# Side-chain replacements in a minibinder against ribosomal RNA large subunit methyltransferase H

The target was ribosomal RNA large subunit methyltransferase H from Verrucomicrobiota.

Target sequence: MYRYTVIAVGKMKNRNLAALCEDFTKRLKRSGTFELIELKDGDVESEGERILETLAKRSGARVFAMGEEGKVRSSRALASQLLQLQGQPAVFIIGGAYGLSDAVKQRADELFALSPMTFTHEIARMLVCEQLYRAVSINSGSKYHHD

Starting minibinder sequence: MSEFSSPEEAQEALEDLYMDAILFMVNYYNNGKTEESLKSLREKLEEAAERADEIEAEYRRLNGGEPSEEVEELVDRIEFYKALYS

Folding the sequences together gives this model.
């Protein structure tokens, strides 16, 4: 049973992307605990303060922050990594248009990237949800039945 | 007759196709998820998956027969989208 939280800065302004993202979040909620937390955007430092306040409520979670310098993971590598958490909560942080503060990056347990390709922050949010769902799908195919 | 002049050109075409596949899904949701729009999405994703396989084969030919993990990941993501709506 997984426990995933996505912390994203700002609102999804593109309605088409929002609808697709919502479809993946609904799929994630069917098989485990999933929440998406939207934080108010602003300057990078004030966004960072809000992120850190939200993380303080989740001290036992492993924290992944999305960044250009992050380690690129294939979908199968991500699925394997999440399975190794063995139910430890995971938090995924996606910054606004101008990225994440240094304080957030230093707090994160890992920096990650979903691809060498560059994405807007709204596409990145949708892709994180999609890739989490793909990881759940991969792990369900390999799970023992009594889980 | 070669369709691409370099492995980099083939990879760029595959990246564009991947973005197209995302847009096909977005359009399906915003067209009300009707039976007609689902059939259209399935056809487009099927075509995209077949095209992705063709581009990957051309990439390998242009790359001295060698695969690329990044190219393979893009193909796998497009295949996942096809399976998701099949």
């Amino acid at each position: 049973m997984y426990r995933y939280t996505v912390i994203a800065v700002g609102k999804m302004k593109n309605r088409n992307l929002a609808a697709l993202c919502e479809d993946f979040t609904k799929r994630l909620k069917r098989s485990g605990t999933f929440e998406l937390i939207e934080l108010k955007d602003g300057d990078v430092e004030s966004e960072g303060e809000r992120i850190l306040e939200t993380l303080a409520k989740r001290s036992g979670a492993r924290v992944f922050a999305m960044g250009e310098e992050g380690k690129v993971r294939s979908s199968r590598a991500l699925a394997s990594q999440l399975l190794q958490l063995q139910g430890q909560p995971a938090v995924f942080i996606i910054g606004g248009a101008y990225g994440l503060s240094d304080a957030v990056k230093q707090r994160a347990d890992e920096l990650f990237a979903l691809s060498p390709m560059t994405f807007t922050h709204e596409i990145a949010r949708m892709l994180v949800c999609e890739q989490l769902y793909r990881a759940v799908s991969i792990n369900s195919g390999s799970k023992y039945h009594h889980d | 007759m070669s369709e691409f002049s370099s492995p980099e050109e083939a990879q760029e075409a595959l990246e564009d196709l991947y973005m197209d596949a995302i847009l096909f899904m977005v359009n399906y949701y915003n067209n009300g998820k009707t039976e007609e729009s689902l059939k259209s999405l399935r056809e487009k994703l099927e075509e995209a998956a077949e095209r992705a396989d063709e581009i990957e084969a051309e990439y390998r030919r242009l790359n001295g027969g060698e695969p690329s993990e990044e190219v393979e990941e893009l193909v796998d993501r497009i295949e996942f989208y096809k399976a998701l709506y099949s």

Binding was never measured, and all structures and outcomes described here were computational predictions.

## Round 1: Y81W

Y81W was predicted to bind better than the starting design and became the template for further replacements. In binder helix 3, both tyrosine and tryptophan lay against target E130 and hydrogen-bonded to it. The larger indole may have filled the site more fully while still offering a donor to the carboxylate. Binder R77 also gained contact with target Q131.

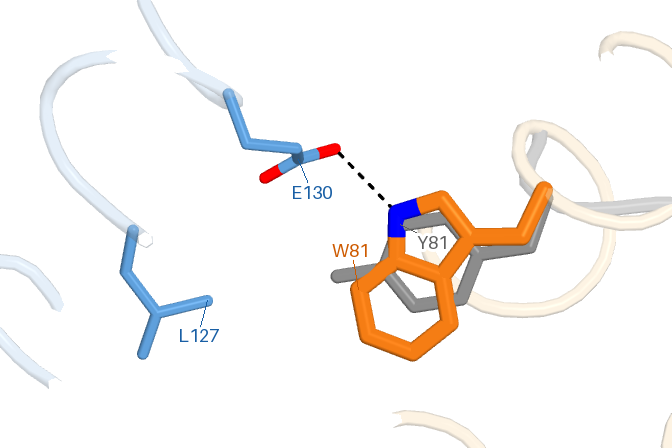
Y81W beside target L127 and E130, with the old side chain in gray, the new one in orange and target residues in blue. Here and below, any dashes link polar atoms that lie close in one sampled model; the discussion ignores those that don't recur across predictions.

## Round 2: M19Y/Y29W

M19Y/Y29W, both in helix 1, came out far behind in the prediction and was dropped. Binder Y19 kept the methionine's contacts with target M117 and F119 and added a hydrogen bond to the T118 backbone. Binder W29 still covered target A19, L20 and D23 but lost the tyrosine's hydrogen bond to D23. That loss or the added bulk at either position could have been responsible.

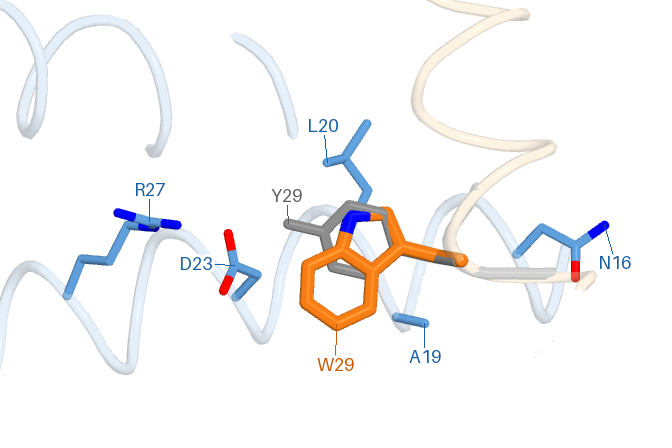
Y29W with target N16, A19, L20, D23 and R27.

## Round 3: E12K/D76E

E12K/D76E was computed to be favorable and was carried forward. In helix 3, binder D76 had only grazed target R134, whereas glutamate, one methylene longer, formed salt bridges with target R76 and R134. Position 12 in helix 1 had no lasting target contact before or after. The salt bridges offered the likelier explanation, although this round alone did not separate the replacements.

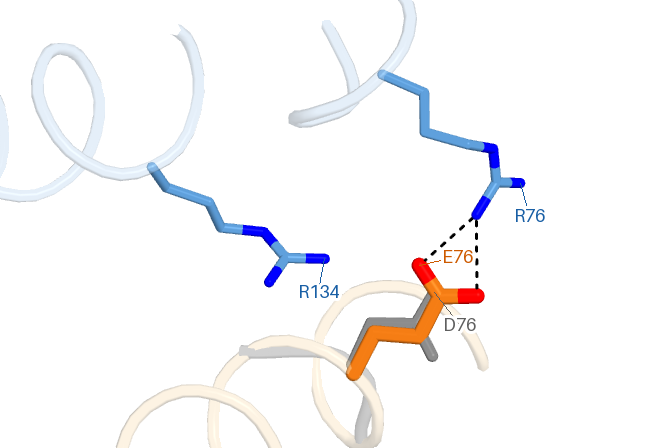
Binder D76E with target R76 and R134.

## Round 4: N30G/E79W

N30G/E79W came out ahead in the prediction and entered the template. In helix 1, glycine gave up the asparagine's hydrogen bond to target N16. In helix 3, where E79 had not engaged the target, tryptophan rested against target H146 and hydrogen-bonded to it. Binder R77 also gained a hydrogen bond to target Q131. These gains may have outweighed the loss, but neither replacement was tested alone.

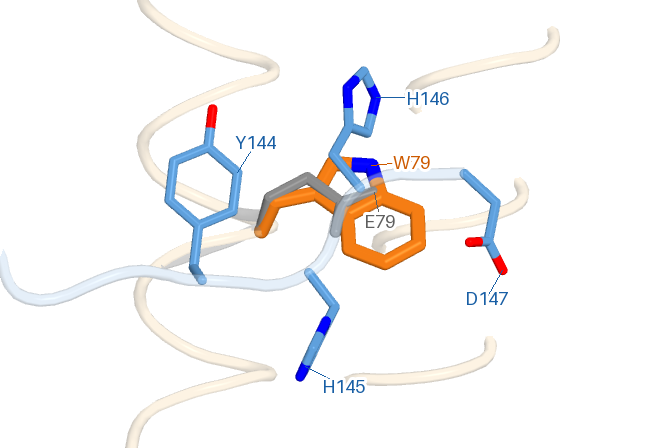
E79W with target Y144, H145, H146 and D147.

## Round 5: S37A/E73D

S37A/E73D left predicted binding about the same and was not adopted. Position 37 in helix 2 made no persistent target contact with either residue. In helix 3, the shorter D73 preserved the hydrogen bonds to the side chain and backbone of target S75, though with less packing. A new hydrogen bond from binder E69 to target S74 may have offset the one lost between binder R77 and target Q131.

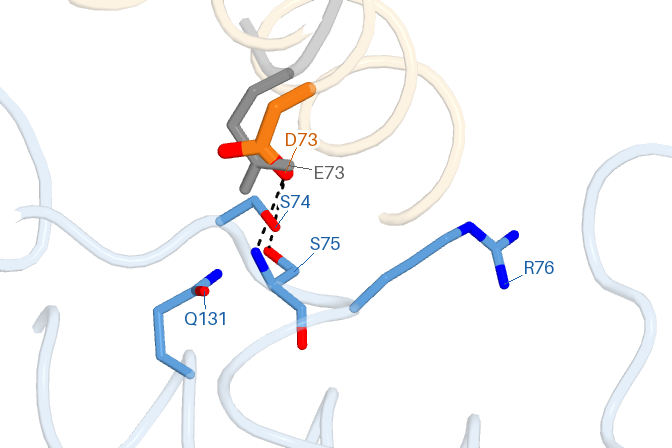
E73D with target S74, S75, R76 and Q131.

## Round 6: M25R/A83S

The prediction for M25R/A83S was unfavorable, so the template stood. In helix 1, R25 stayed against target L20 and added a salt bridge to E130, while S83 in helix 3 kept the alanine's contact with target Y144. However, binder W79 lost its packing with target H146, and binder R77 its hydrogen bond to Q131. Partly burying more polar side chains may also have cost more than the salt bridge returned.

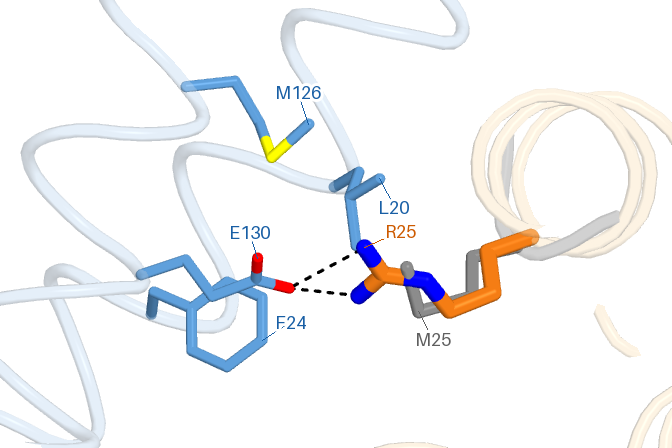
M25R with target L20, F24, M126 and E130.

## Round 7: E15D/W81R

E15D/W81R was computed to be roughly neutral and was not kept. In helix 1, D15 still touched target M117. Binder R81 exchanged the indole's hydrogen bond to target E130 for a salt bridge. Other contacts shifted in both directions, with binder L84, for example, trading target R27 for Y133. As in round 6, a design pairing a charge with E130 showed no net benefit.

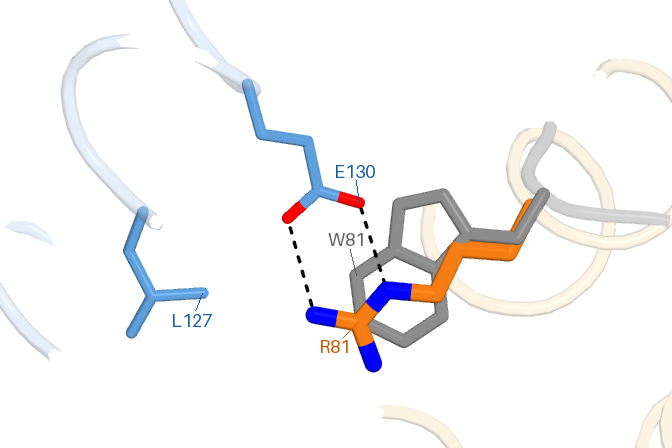
W81R with target L127 and E130.

## Round 8: E76D/Y85F

With E76D/Y85F, the design was predicted to bind worse and was set aside. Shortening binder residue 76 removed its salt bridges to target R76 and R134, and F85 in helix 3 lost the tyrosine's glancing contacts with target L20 and D23. Together with round 3, this suggested that the reach of glutamate mattered, although Y85F could have contributed.

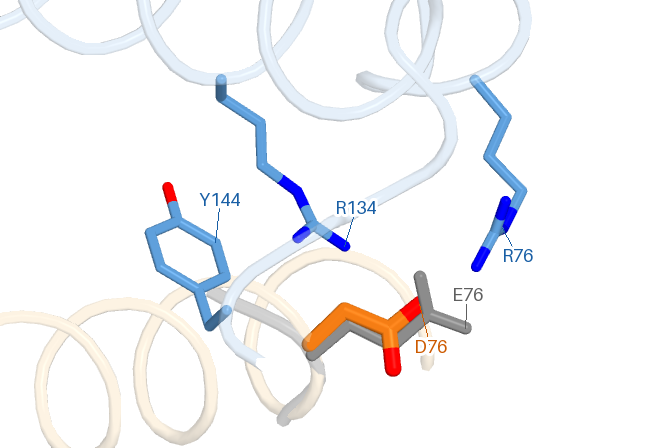
Binder E76D with target R76, R134 and Y144.

## Round 9: E73N/W79H

E73N/W79H came out about level in the prediction, leaving the template unchanged. Binder N73 touched target S74 but no longer hydrogen-bonded to S75, and binder H79 lost contact with target H146. Binder L74 gained contact with target M117. The contacts did not readily explain why the losses were tolerated, and the result cautioned against crediting round 4 to W79 alone.

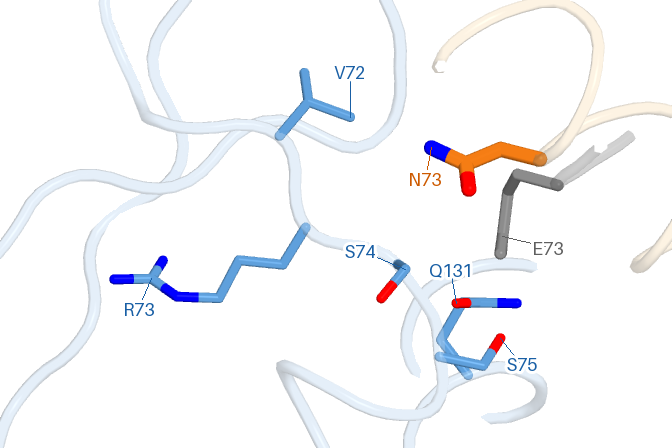
Binder E73N with target V72, R73, S74, S75 and Q131.

## Round 10: F80M/L84I

F80M/L84I, both in helix 3, was computed to be strongly unfavorable and was discarded. Binder F80 had rested on target Y133 and R134, and methionine reached E130 and Y144 as well. Binder I84 added target Y133 to the leucine's contacts with F24 and R27. Touching more residues evidently did not ensure a better fit. A flexible chain may have substituted poorly for the flat ring, and β-branched isoleucine generally suits helices less than leucine does.

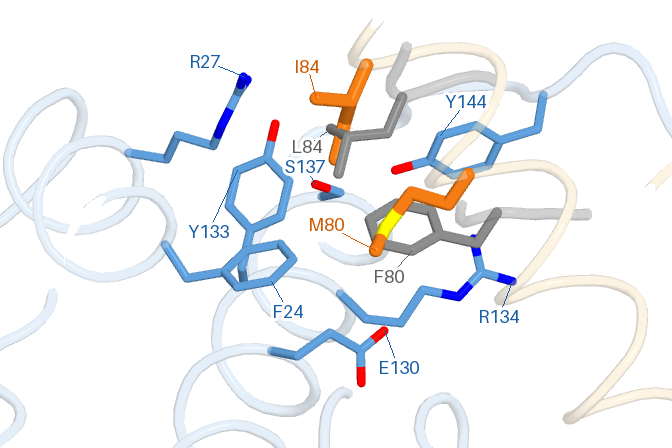
F80M/L84I with target residues including F24, R27, Y133 and R134.

## Round 11: E73Y/W79H

E73Y/W79H fell behind the template in the prediction and was not retained. Binder Y73 left target S74 and S75 for V72, L114 and S115, hydrogen-bonding to the L114 backbone and Q131. Binder R77 lost those same bonds and moved to target S75 and E130, close to the like charge of R134. Binder E76 lost its salt bridge to target R76. H79 again lacked target contact, but that had been tolerated in round 9, pointing to the tyrosine as the cause.

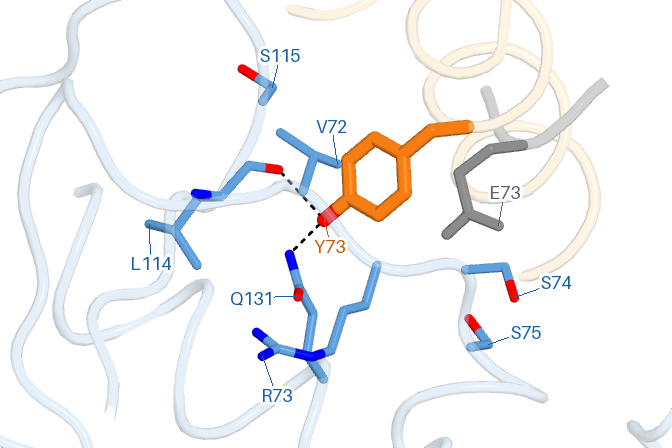
E73Y with target residues including V72, S75, L114, S115 and Q131.

## Round 12: E73D

On its own, E73D made no appreciable difference to predicted binding, and the template kept glutamate. As in round 5, the hydrogen bonds to target S75 survived, binder E69 engaged target S74, and binder R77 lost its hydrogen bond to target Q131. Either acid therefore appeared adequate here.

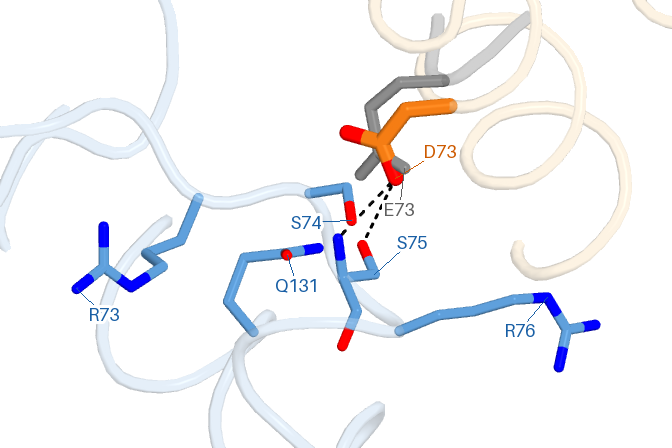
Binder E73D with target R73, S74, S75, R76 and Q131.

## Round 13: M25Y/W81M

M25Y/W81M was predicted to bind worse and was rejected. Binder Y25 maintained contact with target L20, but M81, lacking a side-chain donor, only brushed target E130. Binder R77 also lost its hydrogen bond to target Q131. Removal of the indole's packing and hydrogen bond was a plausible cause, though a penalty from the bulkier Y25 could not be excluded.

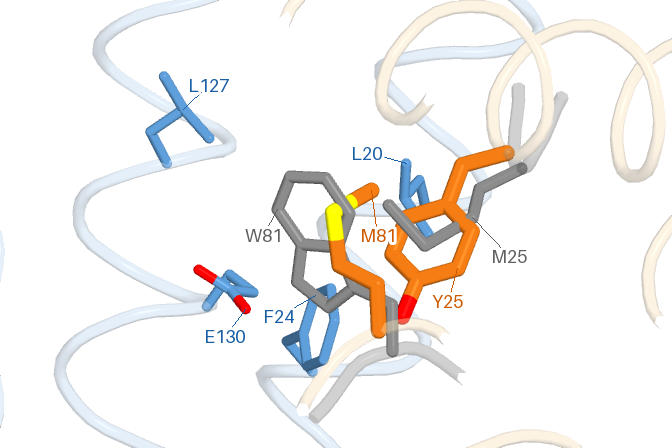
M25Y/W81M with target L20, F24, L127 and E130.

## Round 14: R77L/F80Q

The prediction put R77L/F80Q far behind, and the template was retained. Binder L77 touched target R134 but could not reproduce the arginine's hydrogen bonds to target Q131 and the L114 backbone. Binder Q80 left target Y133 and hydrogen-bonded to the backbone of Y144, H145 and H146. Bonds to this probably flexible tail may have been poor compensation. Both designs lacking F80 fared much worse, although each carried a second replacement.

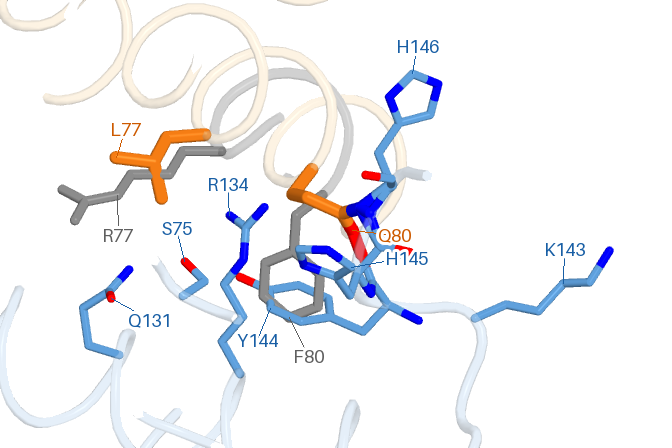
R77L/F80Q with target residues including Q131, R134, Y144, H145 and H146.

## Round 15: E73W

E73W was computed to be unfavorable and was not carried forward. Tryptophan abandoned target S74 and S75 to lie against L114 and S115. As in round 11, binder R77 lost its usual hydrogen bonds and approached target R134, while binder E76 lost its salt bridge to target R76. This single replacement supported the inference that a large ring at binder position 73 displaced R77, one helical turn away.

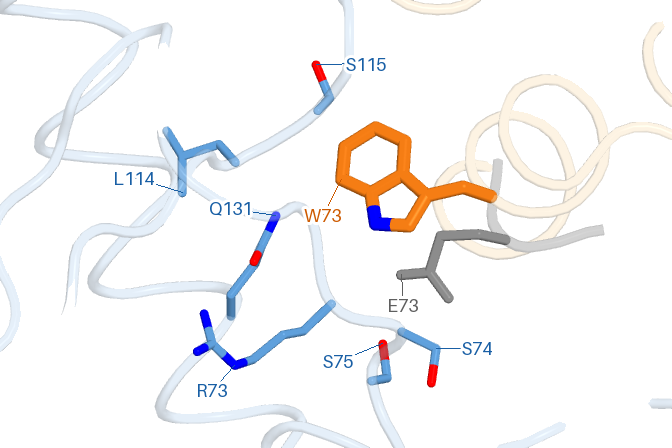
E73W with target residues including S74, S75, L114, S115 and Q131.

## Round 16: Y29P/L84V

Worse binding was predicted for Y29P/L84V, which was dropped. Binder P29 lost the tyrosine's contacts with target A19, L20 and D23, and may have distorted helix 1, where several other contacts shifted. The smaller binder V84 no longer packed against target F24 and R27, making only a backbone hydrogen bond to R27. Either loss could have accounted for the result.

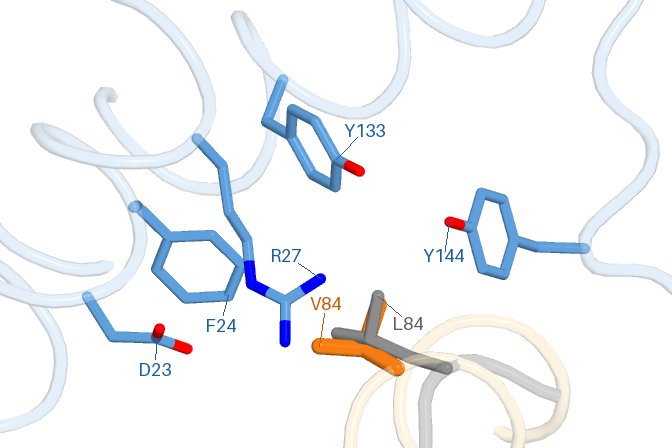
L84V with target D23, F24, R27, Y133 and Y144.

## Round 17: I22Y

I22Y was predicted to bind far worse and did not enter the template. In helix 1, isoleucine had sat against target L127, whereas tyrosine met L17, I123 and M126. Binder Y18 and M19 both lost target F119, and binder V26 lost target L17. The ring was probably too large for this hydrophobic site and disturbed the packing along the helix.

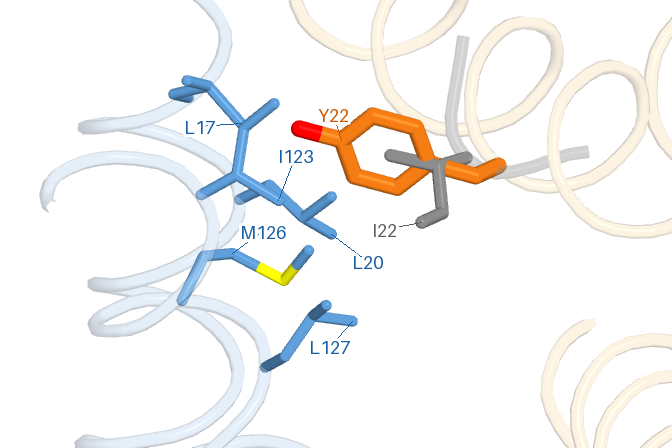
I22Y with target L17, L20, I123, M126 and L127.

## Final design: E12K/N30G/D76E/E79W/Y81W

The template from round 4 was the best design overall. It was predicted to bind far better than the starting design, with a confidently modelled interface.

Final sequence: MSEFSSPEEAQKALEDLYMDAILFMVNYYGNGKTEESLKSLREKLEEAAERADEIEAEYRRLNGGEPSEEVEELVERIWFWKALYS

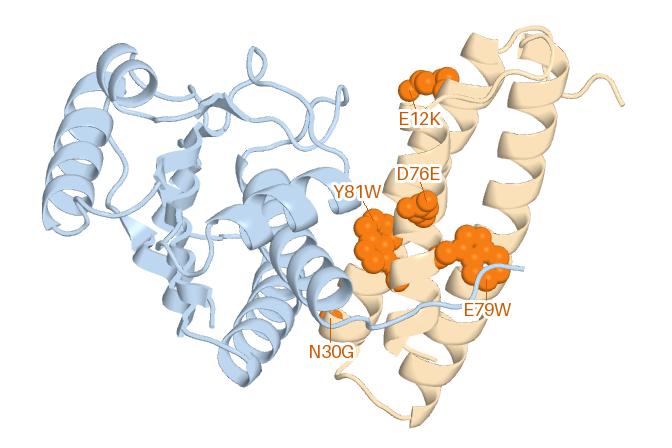
The final complex, with the target in pale blue, the binder in pale orange and side chains differing from the start as orange spheres.

The predictions favored a closely fitted hydrophobic face on binder helix 1. Binder Y18 and M19 covered target M117 and F119, the compact aliphatic I22 met target L127, and binder M25 and V26 lay against target L20 and L17. Binder Y29 added a ring and a hydrogen bond at target D23.

On helix 3, they favored a long acid at binder position 76 for target R76 and R134, arginine at 77 for the target L114 backbone, and phenylalanine at 80 against target Y133 and R134. Tryptophan at 81 supplied a large hydrogen-bond donor for target E130, and leucine at 84 fitted target F24 and R27. Binder position 73 accepted glutamate, aspartate or asparagine, while the contact between binder W79 and target H146 appeared dispensable.

The predictions most clearly disfavored large aromatic residues at binder positions 22 and 73. Paired replacements also argued against shortening binder E76 or giving up Y29, R77, F80 or L84. Added contacts and salt bridges brought no predicted gain in designs that disturbed this arrangement.